The target is the His-Xaa-Ser system protein HxsD from Klebsiella.

Target sequence: MKKTEEFDRWERAVVFPFIRQRFEYASSACLIYHMIEQYEDIYTYLIDGEEIIKIEISRVDGGITIDNVKSVLEYMKETKKRNFQEYLKELLELSNRDDCQL

Starting nanobody sequence: QVQLQESGGGLVQPGGSLRLSCAASGFTGYILSMSWVRQAPGEGREWVSSIDGFTDSTYYDDSVKGRFTIARDNVKNTLYLLMDSLKSDDTAVYYCTTSQSDPRSRIESEVWGQGTQVTVSS

Co-folded model of the target and the binder:
């Protein structure tokens, strides 16, 4: 996957250390989705091809939290948008991507 | 190679209106989101508005809610920002940015345009 160098640097400096603290033995974290909301940025990651986590980063104070830890199966059942489900299935088939390594 | 080209900026008086356009080319796979972000001189980037690539749900910063409208034309692959009731505080360079993913080609990228200047002054 080709990310901008700025985003990749930020991700490795800010997000990945936080993921490694929470998931000590995880080997991969692939960004699935990024949504900008009023007071926070929400980043959805696929961890080791098995778990979905949401990382919420406050634009008010910079605080980072991990929320909504779910299995891939649970996440797929809750997602109603067919096009998004197809996207997730394609990602799961390709979960061994080099640019996701922790 | 994804490219974004903004246009429609200019000089306008307070209370005026502008329509910004962002023409997108080279997308494959899935558009995850499209957004407008602005930057005033000497300040950091400030999020303005987003549209969800899957649902077309729209989101706005409180400072622009009710005055700005984000929209996209899926046929032309063009994102718009309709700005009404402009204030001097809206003066900034406005950037279009998108996040895309094409899992089959192993492409995932956040792409930024060059920006278009909006100046609101009496």
């Amino acid at each position: 996957m080709k990310k901008t160098e700025e985003f990749d640097r930020w991700e490795r400096a800010v997000v990945f250390p936080f993921i490694r603290q929470r998931f000590e033995y995880a080997s991969s974290a692939c960004l699935i989705y990024h949504m900008i909301e009023q007071y926070e940025d929400i980043y959805t990651y696929l961890i080791d091809g098995e778990e979905i986590i949401k990382i919420e980063i406050s634009r008010v104070d910079g605080g980072i939290t991990i929320d909504n830890v779910k299995s891939v199966l649970e996440y797929m059942k809750e997602t109603k948008k067919r096009n998004f489900q197809e996207y997730l299935k394609e990602l799961l088939e390709l979960s061994n991507r080099d640019d996701c390594q922790l | 190679q994804v490219q974004l080209q903004e246009s429609g900026g200019g000089l306008v008086q307070p209370g005026g209106s502008l329509r910004l356009s962002c023409a997108a080319s080279g997308f494959t796979g899935y558009i995850l989101s499209m957004s407008w972000v602005r930057q005033a001189p000497g300040e950091g980037r400030e999020w303005v508005s987003s549209i969800d690539g899957f649902t077309d749900s729209t989101y706005y910063d409180d400072s622009v809610k009710g005055r700005f409208t984000i929209a996209r034309d899926n046929v032309k692959n063009t994102l718009y920002l309709l700005m009404d009731s402009l204030k001097s505080d809206d003066t900034a360079v406005y950037y279009c940015t998108t996040s895309q993913s094409d899992p089959r080609s192993r492409i995932e990228s956040e792409v930024w345009g060059q920006g278009t200047q909006v100046t609101v002054s009496s």

All structures and binding outcomes here are computed predictions, and none has been measured in an assay.

What does E108N do in the binder's CDR3, numbering each chain sequentially? The starting design, our baseline, has no reliable pose, so the partners of its residues, Glu108 included, are unknown. The replacement is expected to make little difference, and the baseline stays. Asn108 only grazes target Lys3 and Leu31, suggesting that removing the charge is not enough.

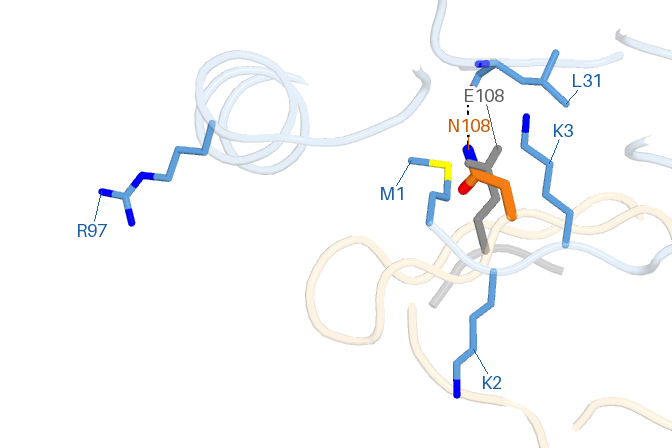
E108N is shown with the old side chain gray, the new one orange, and target residues, including Lys2, Lys3 and Leu31, blue. In every panel, a dashed line is a polar contact in that particular model; the description keeps to bonds found in a majority of the models.

How does Y30H+F54V fare, shrinking aromatic residues in CDR1 and CDR2? The pair is expected to hurt. This candidate has no dependable pose either, and neither replacement can be blamed alone.

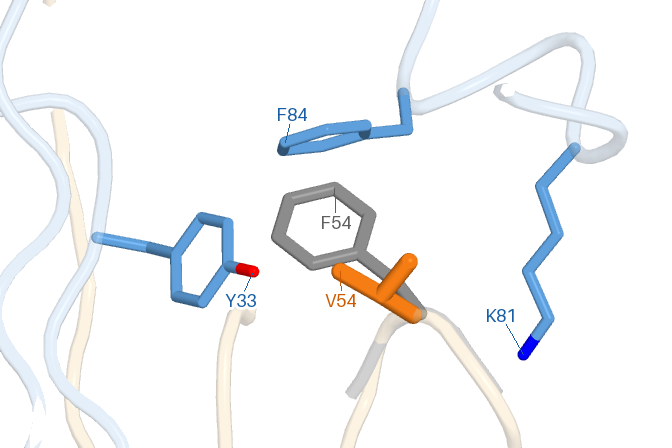
F54V is shown near target Tyr33, Lys81 and Phe84, with the old binder laid onto the new pose.

What about S35G+P103A, in CDR1 and CDR3? Together they are expected to hurt. Adding glycine and removing proline could loosen the backbone, though no trustworthy pose is available to test that idea.

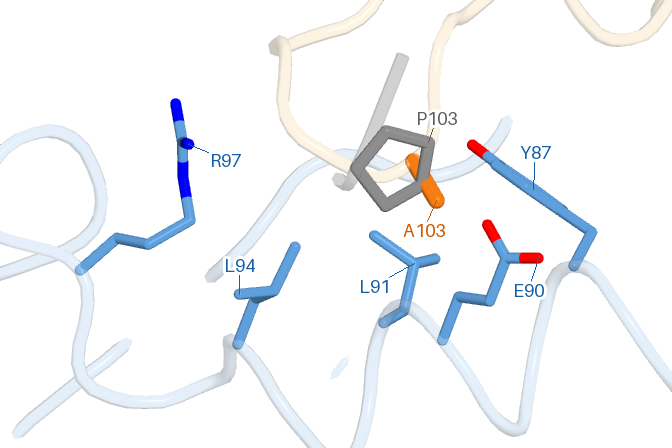
P103A appears with target Tyr87, Glu90, Leu91 and Leu94.

Suppose S101V trades a CDR3 hydroxyl for a branched, nonpolar side chain: what follows? Valine is expected to hurt. The pose remains uncertain, but added bulk could be responsible.

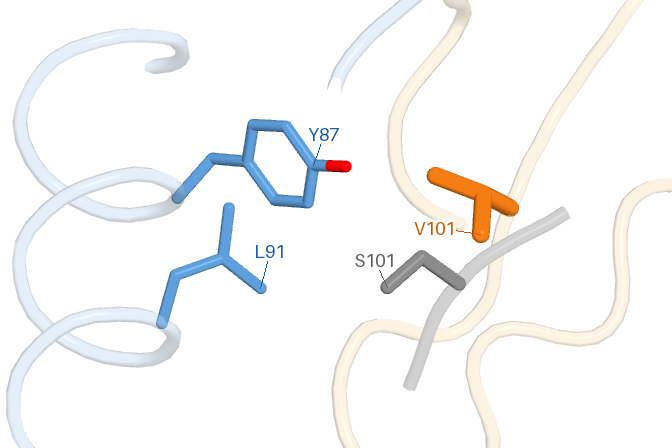
S101V appears with target Tyr87 and Leu91.

What happens when P103M alone puts a flexible chain in place of the CDR3 proline? It is expected to hurt. No contacts can be assigned, although the proline ring may help shape the loop.

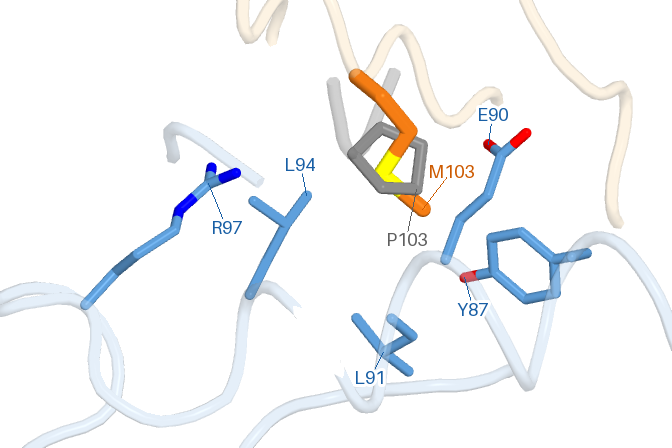
P103M is drawn beside target Tyr87, Glu90, Leu91 and Leu94.

How about S35I+R106I, making a polar CDR1 site and a charged CDR3 site hydrophobic? The combination is expected to hurt. With no settled pose and both sites changed at once, the cause stays open.

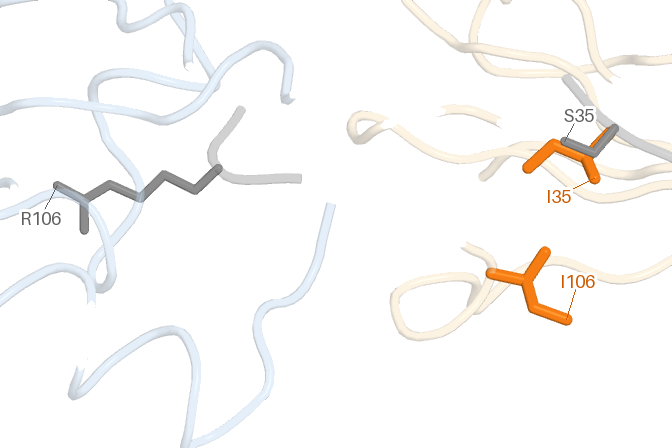
S35I+R106I is shown with the old binder laid onto the new pose and no target residue close enough to draw.

What results when F54L keeps this CDR2 position hydrophobic but removes its ring? Leucine is expected to hurt. The candidate cannot be placed reliably, but the result suggests that hydrophobicity alone does not substitute for phenylalanine's flat shape.

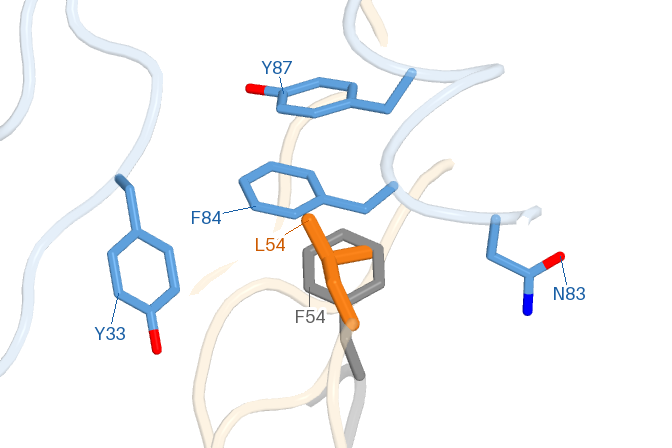
F54L appears with target Tyr33, Asn83, Phe84 and Tyr87.

What comes of R104G, which removes a long, positive side chain from CDR3? The loss is expected to hurt. No credible pose shows whether charge, packing or extra flexibility is the reason.

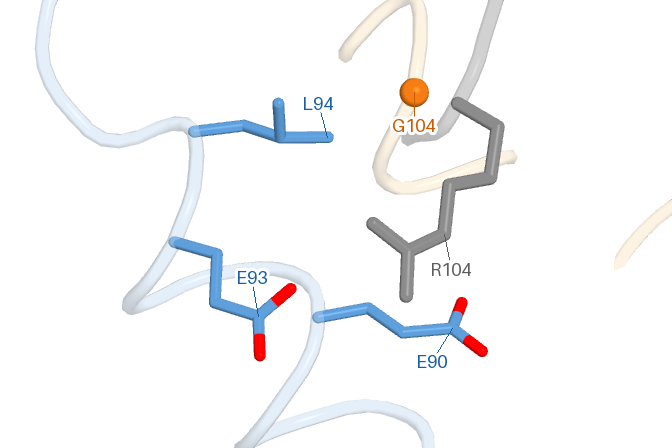
R104G is drawn with target Glu90, Glu93 and Leu94.

And S50L, which enlarges a small serine in CDR2? This too is expected to hurt. Leucine may be too bulky here, though the binder's placement is too uncertain to tell.

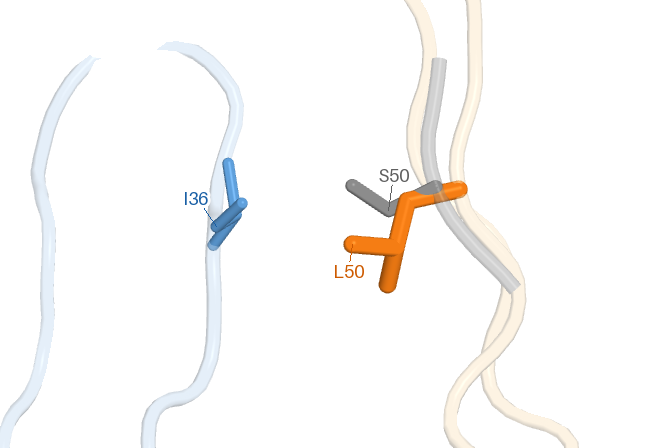
S50L is shown beside target Ile36.

Where does S109N lead, exchanging one polar CDR3 residue for another? It is expected to neither help nor hurt. The pose is still unresolved, and the starting design remains the baseline.

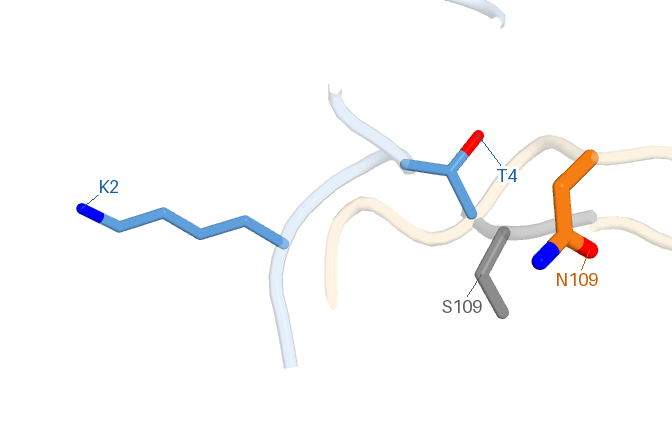
S109N appears with target Lys2 and Thr4.

How does P103F fare, with an aromatic ring in place of the CDR3 proline? The exchange is expected to hurt. Contacts again cannot be assigned, but as with methionine, a larger hydrophobic group seems not to make up for proline's backbone restraint.

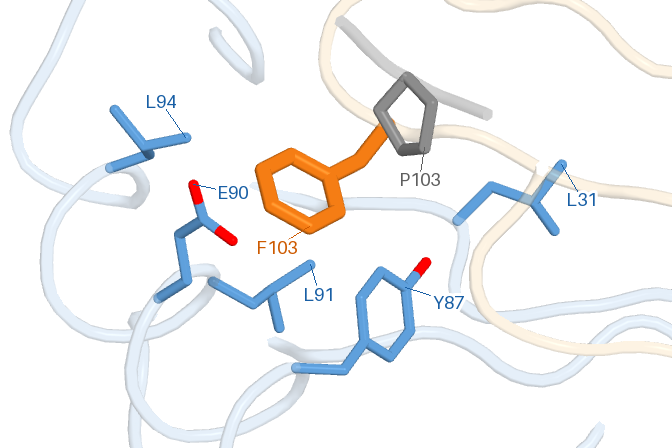
P103F is shown near target Tyr87, Glu90, Leu91 and Leu94, with the old binder laid onto the new pose.

What if E108F puts an aromatic ring in place of the CDR3 glutamate, whose contacts are unknown? Phenylalanine is expected to help, and this candidate becomes the baseline. Phe108 rests against target Phe7 and Leu31, and its backbone hydrogen-bonds to that of target Lys2. Since asparagine changes little, the gain probably comes from covering a hydrophobic patch.

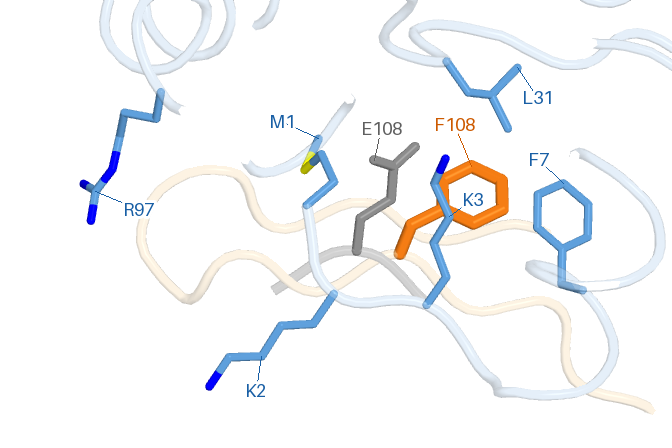
E108F is drawn with target Lys2, Phe7 and Leu31.

What does S50V do in CDR2, where Ser50 hydrogen-bonds to the backbone of target Ile36? It is expected to leave binding about the same, so the baseline keeps serine. Val50 leans on Ile36 instead, and binder Tyr59 takes over from binder Trp47 against target Glu37 and Gln38. New packing may roughly offset the lost hydrogen bond.

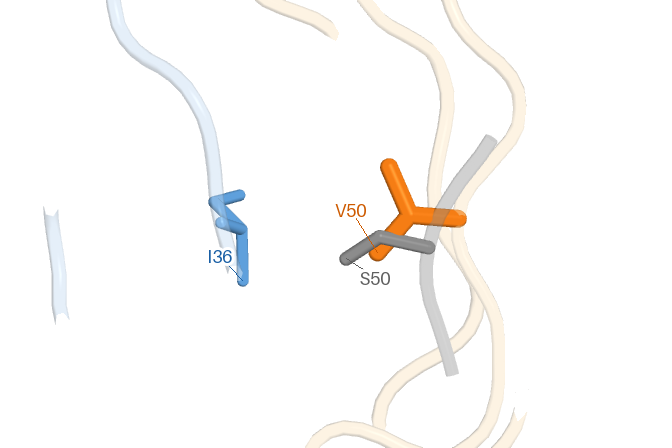
S50V is shown beside target Ile36.

What follows from P103H, given that this CDR3 proline sits against the target's helical Tyr87, Glu90 and Leu91? Histidine is expected to hurt. It touches target Glu90 and Leu94, while the hydrogen bonds from binder Ser101 to target Tyr87 and from binder Glu110 to target His34 disappear. Proline probably holds the loop in a shape that suits the helix, which would fit every replacement tried here.

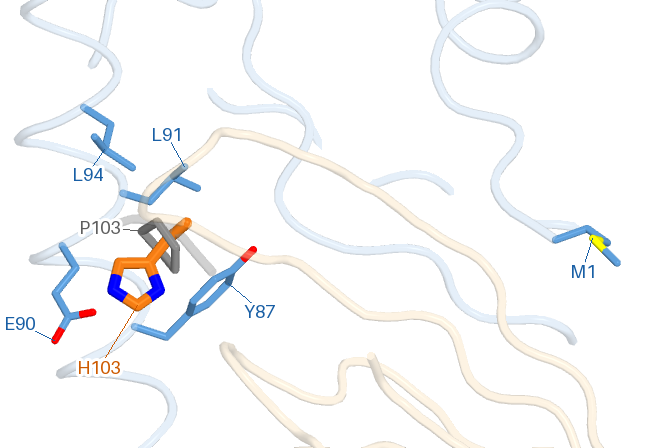
P103H appears with target Tyr87, Glu90, Leu91 and Leu94.

How about L32V in CDR1, where Leu32 contacts target Tyr33 and Tyr87 and its backbone hydrogen-bonds to Tyr33? The shorter side chain is expected to help, and it joins the baseline. Val32 still meets both tyrosines, without that hydrogen bond. Binder Trp47 gains a hydrogen bond to the backbone of target Ile36, and binder Asp52 replaces Phe54 against target Tyr33. A compact residue may let the neighboring parts settle against the target's strand.

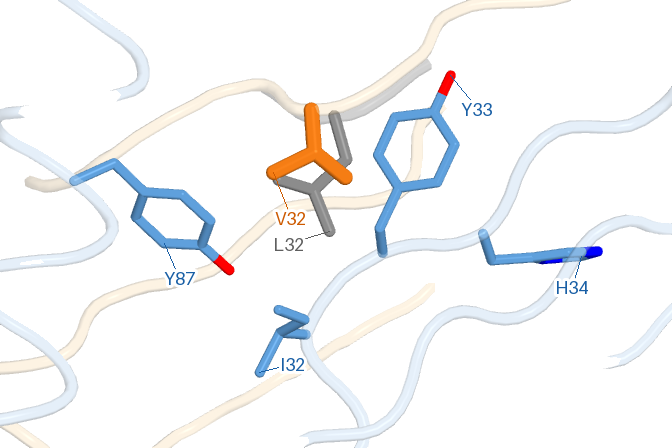
L32V is drawn with target Ile32, Tyr33, His34 and Tyr87.

What happens with S33N+Q100I? In CDR1, Ser33 hydrogen-bonds to the backbone of target His34 and touches target Met35, while Gln100 in CDR3 has no consistent target partner. The pair is expected to help, and both enter the baseline. Asn33 keeps the backbone bond, adds one to the His34 side chain and lies against target Ile36, whereas Ile100 still makes no lasting contact. The amide's longer reach is a plausible reason, but neither replacement is tested alone.

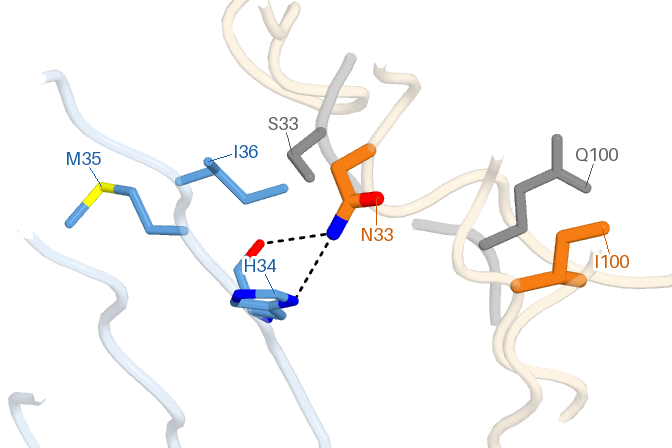
S33N+Q100I appears with target His34, Met35 and Ile36.

Where does S101N lead, when this CDR3 serine both touches and hydrogen-bonds to target Tyr87? Asparagine is expected to hurt greatly. It keeps both kinds of contact with Tyr87, so the local interactions do not explain the drop. Farther away, binder Val32 loses target His34 and binder Asn33 loses target Ile36. As valine also hurts, the site may have little room, with extra bulk shifting the binder.

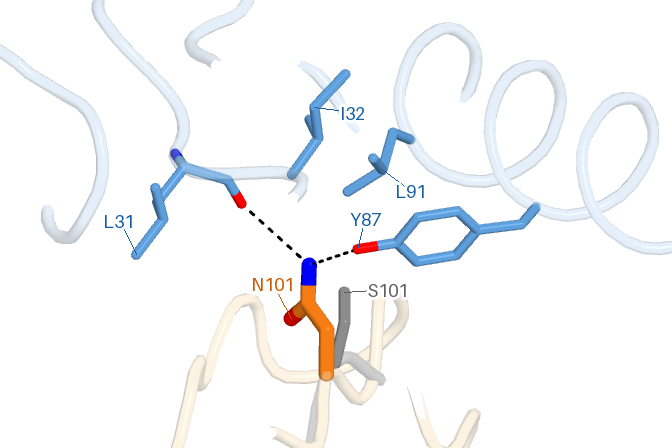
S101N is shown with target Leu31, Ile32, Tyr87 and Leu91.

What comes of F108W in CDR3, where Phe108 now lies along the target's strand residues Leu31, Ile32 and Tyr33? Tryptophan is expected to help, and it is carried into the baseline. Trp108 keeps those partners, reaches target Met1, Lys3 and His34, and forms a main-chain hydrogen bond with target Lys2. The double ring likely covers the same patch more fully.

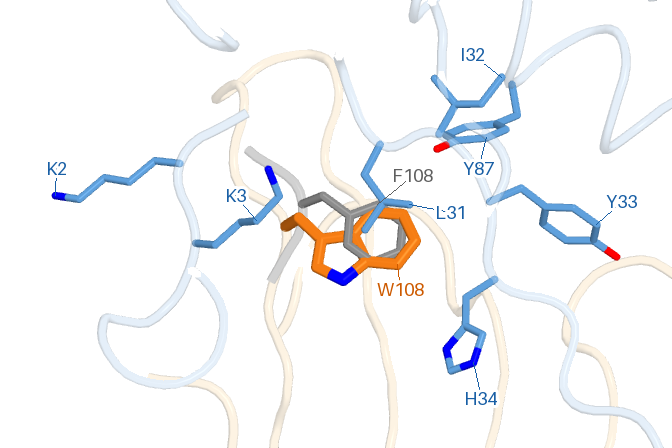
F108W is drawn with target Lys2, Lys3, Leu31, Ile32, Tyr33 and His34.

And F54R in CDR2, where Phe54 sits among target Tyr33, Asn83, Phe84 and Tyr87? Arginine is expected to hurt, so phenylalanine stays. Arg54 keeps Phe84 and hydrogen-bonds to target Tyr75 and Thr79, but approaches the positive charge of target Lys70, and binder Val32 and Asn33 lose contacts with the strand. Taken with the leucine result, this suggests that the aromatic cluster prefers a ring, and that new hydrogen bonds do not compensate for its absence.

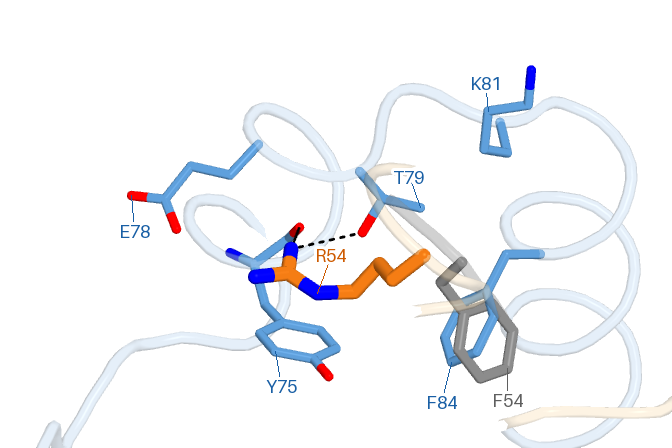
F54R is shown near target Tyr75, Thr79, Lys81 and Phe84, with the old binder laid onto the new pose.

The best candidate overall carries L32V+S33N+Q100I+E108W, and it is predicted to bind far better than the starting design, with a confidently modelled interface.

Final nanobody sequence: QVQLQESGGGLVQPGGSLRLSCAASGFTGYIVNMSWVRQAPGEGREWVSSIDGFTDSTYYDDSVKGRFTIARDNVKNTLYLLMDSLKSDDTAVYYCTTSISDPRSRIWSEVWGQGTQVTVSS

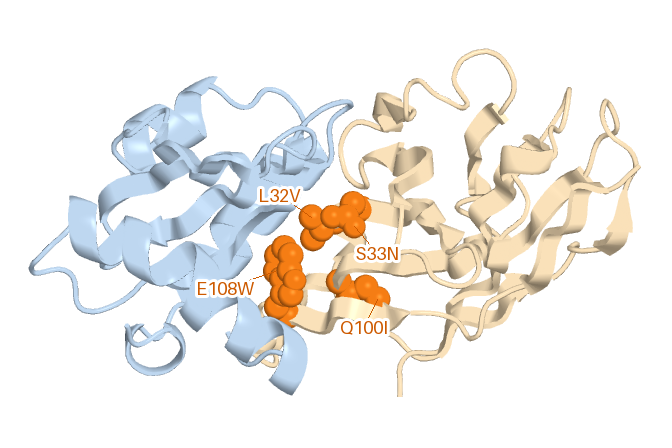
The final complex is shown with the target pale blue, the binder pale orange, and the side chains that differ from the start as orange spheres.

What, then, does this target want from a binder? Along its strand from Leu31 to Ile36, the predictions favor a large aromatic residue at binder position 108, with tryptophan ahead of phenylalanine, and a compact valine at position 32. They also favor Asn33, which hydrogen-bonds to target His34, though only its combination with Ile100 is tested.

Against the target's helical residues from Asn83 to Leu94, they favor an aromatic ring at binder position 54, a small serine at 101 and proline at 103. Binder Arg104, which touches target Leu94, looks worth keeping, as does Arg106, which forms a salt bridge with target Asp99 but is never changed alone.

The predictions argue against polar or acidic residues at 108, leucine or arginine at 54, glycine at 104, any loss of the proline at 103, and especially extra bulk at 101. Position 50 appears to accept serine or valine, but leucine is best avoided.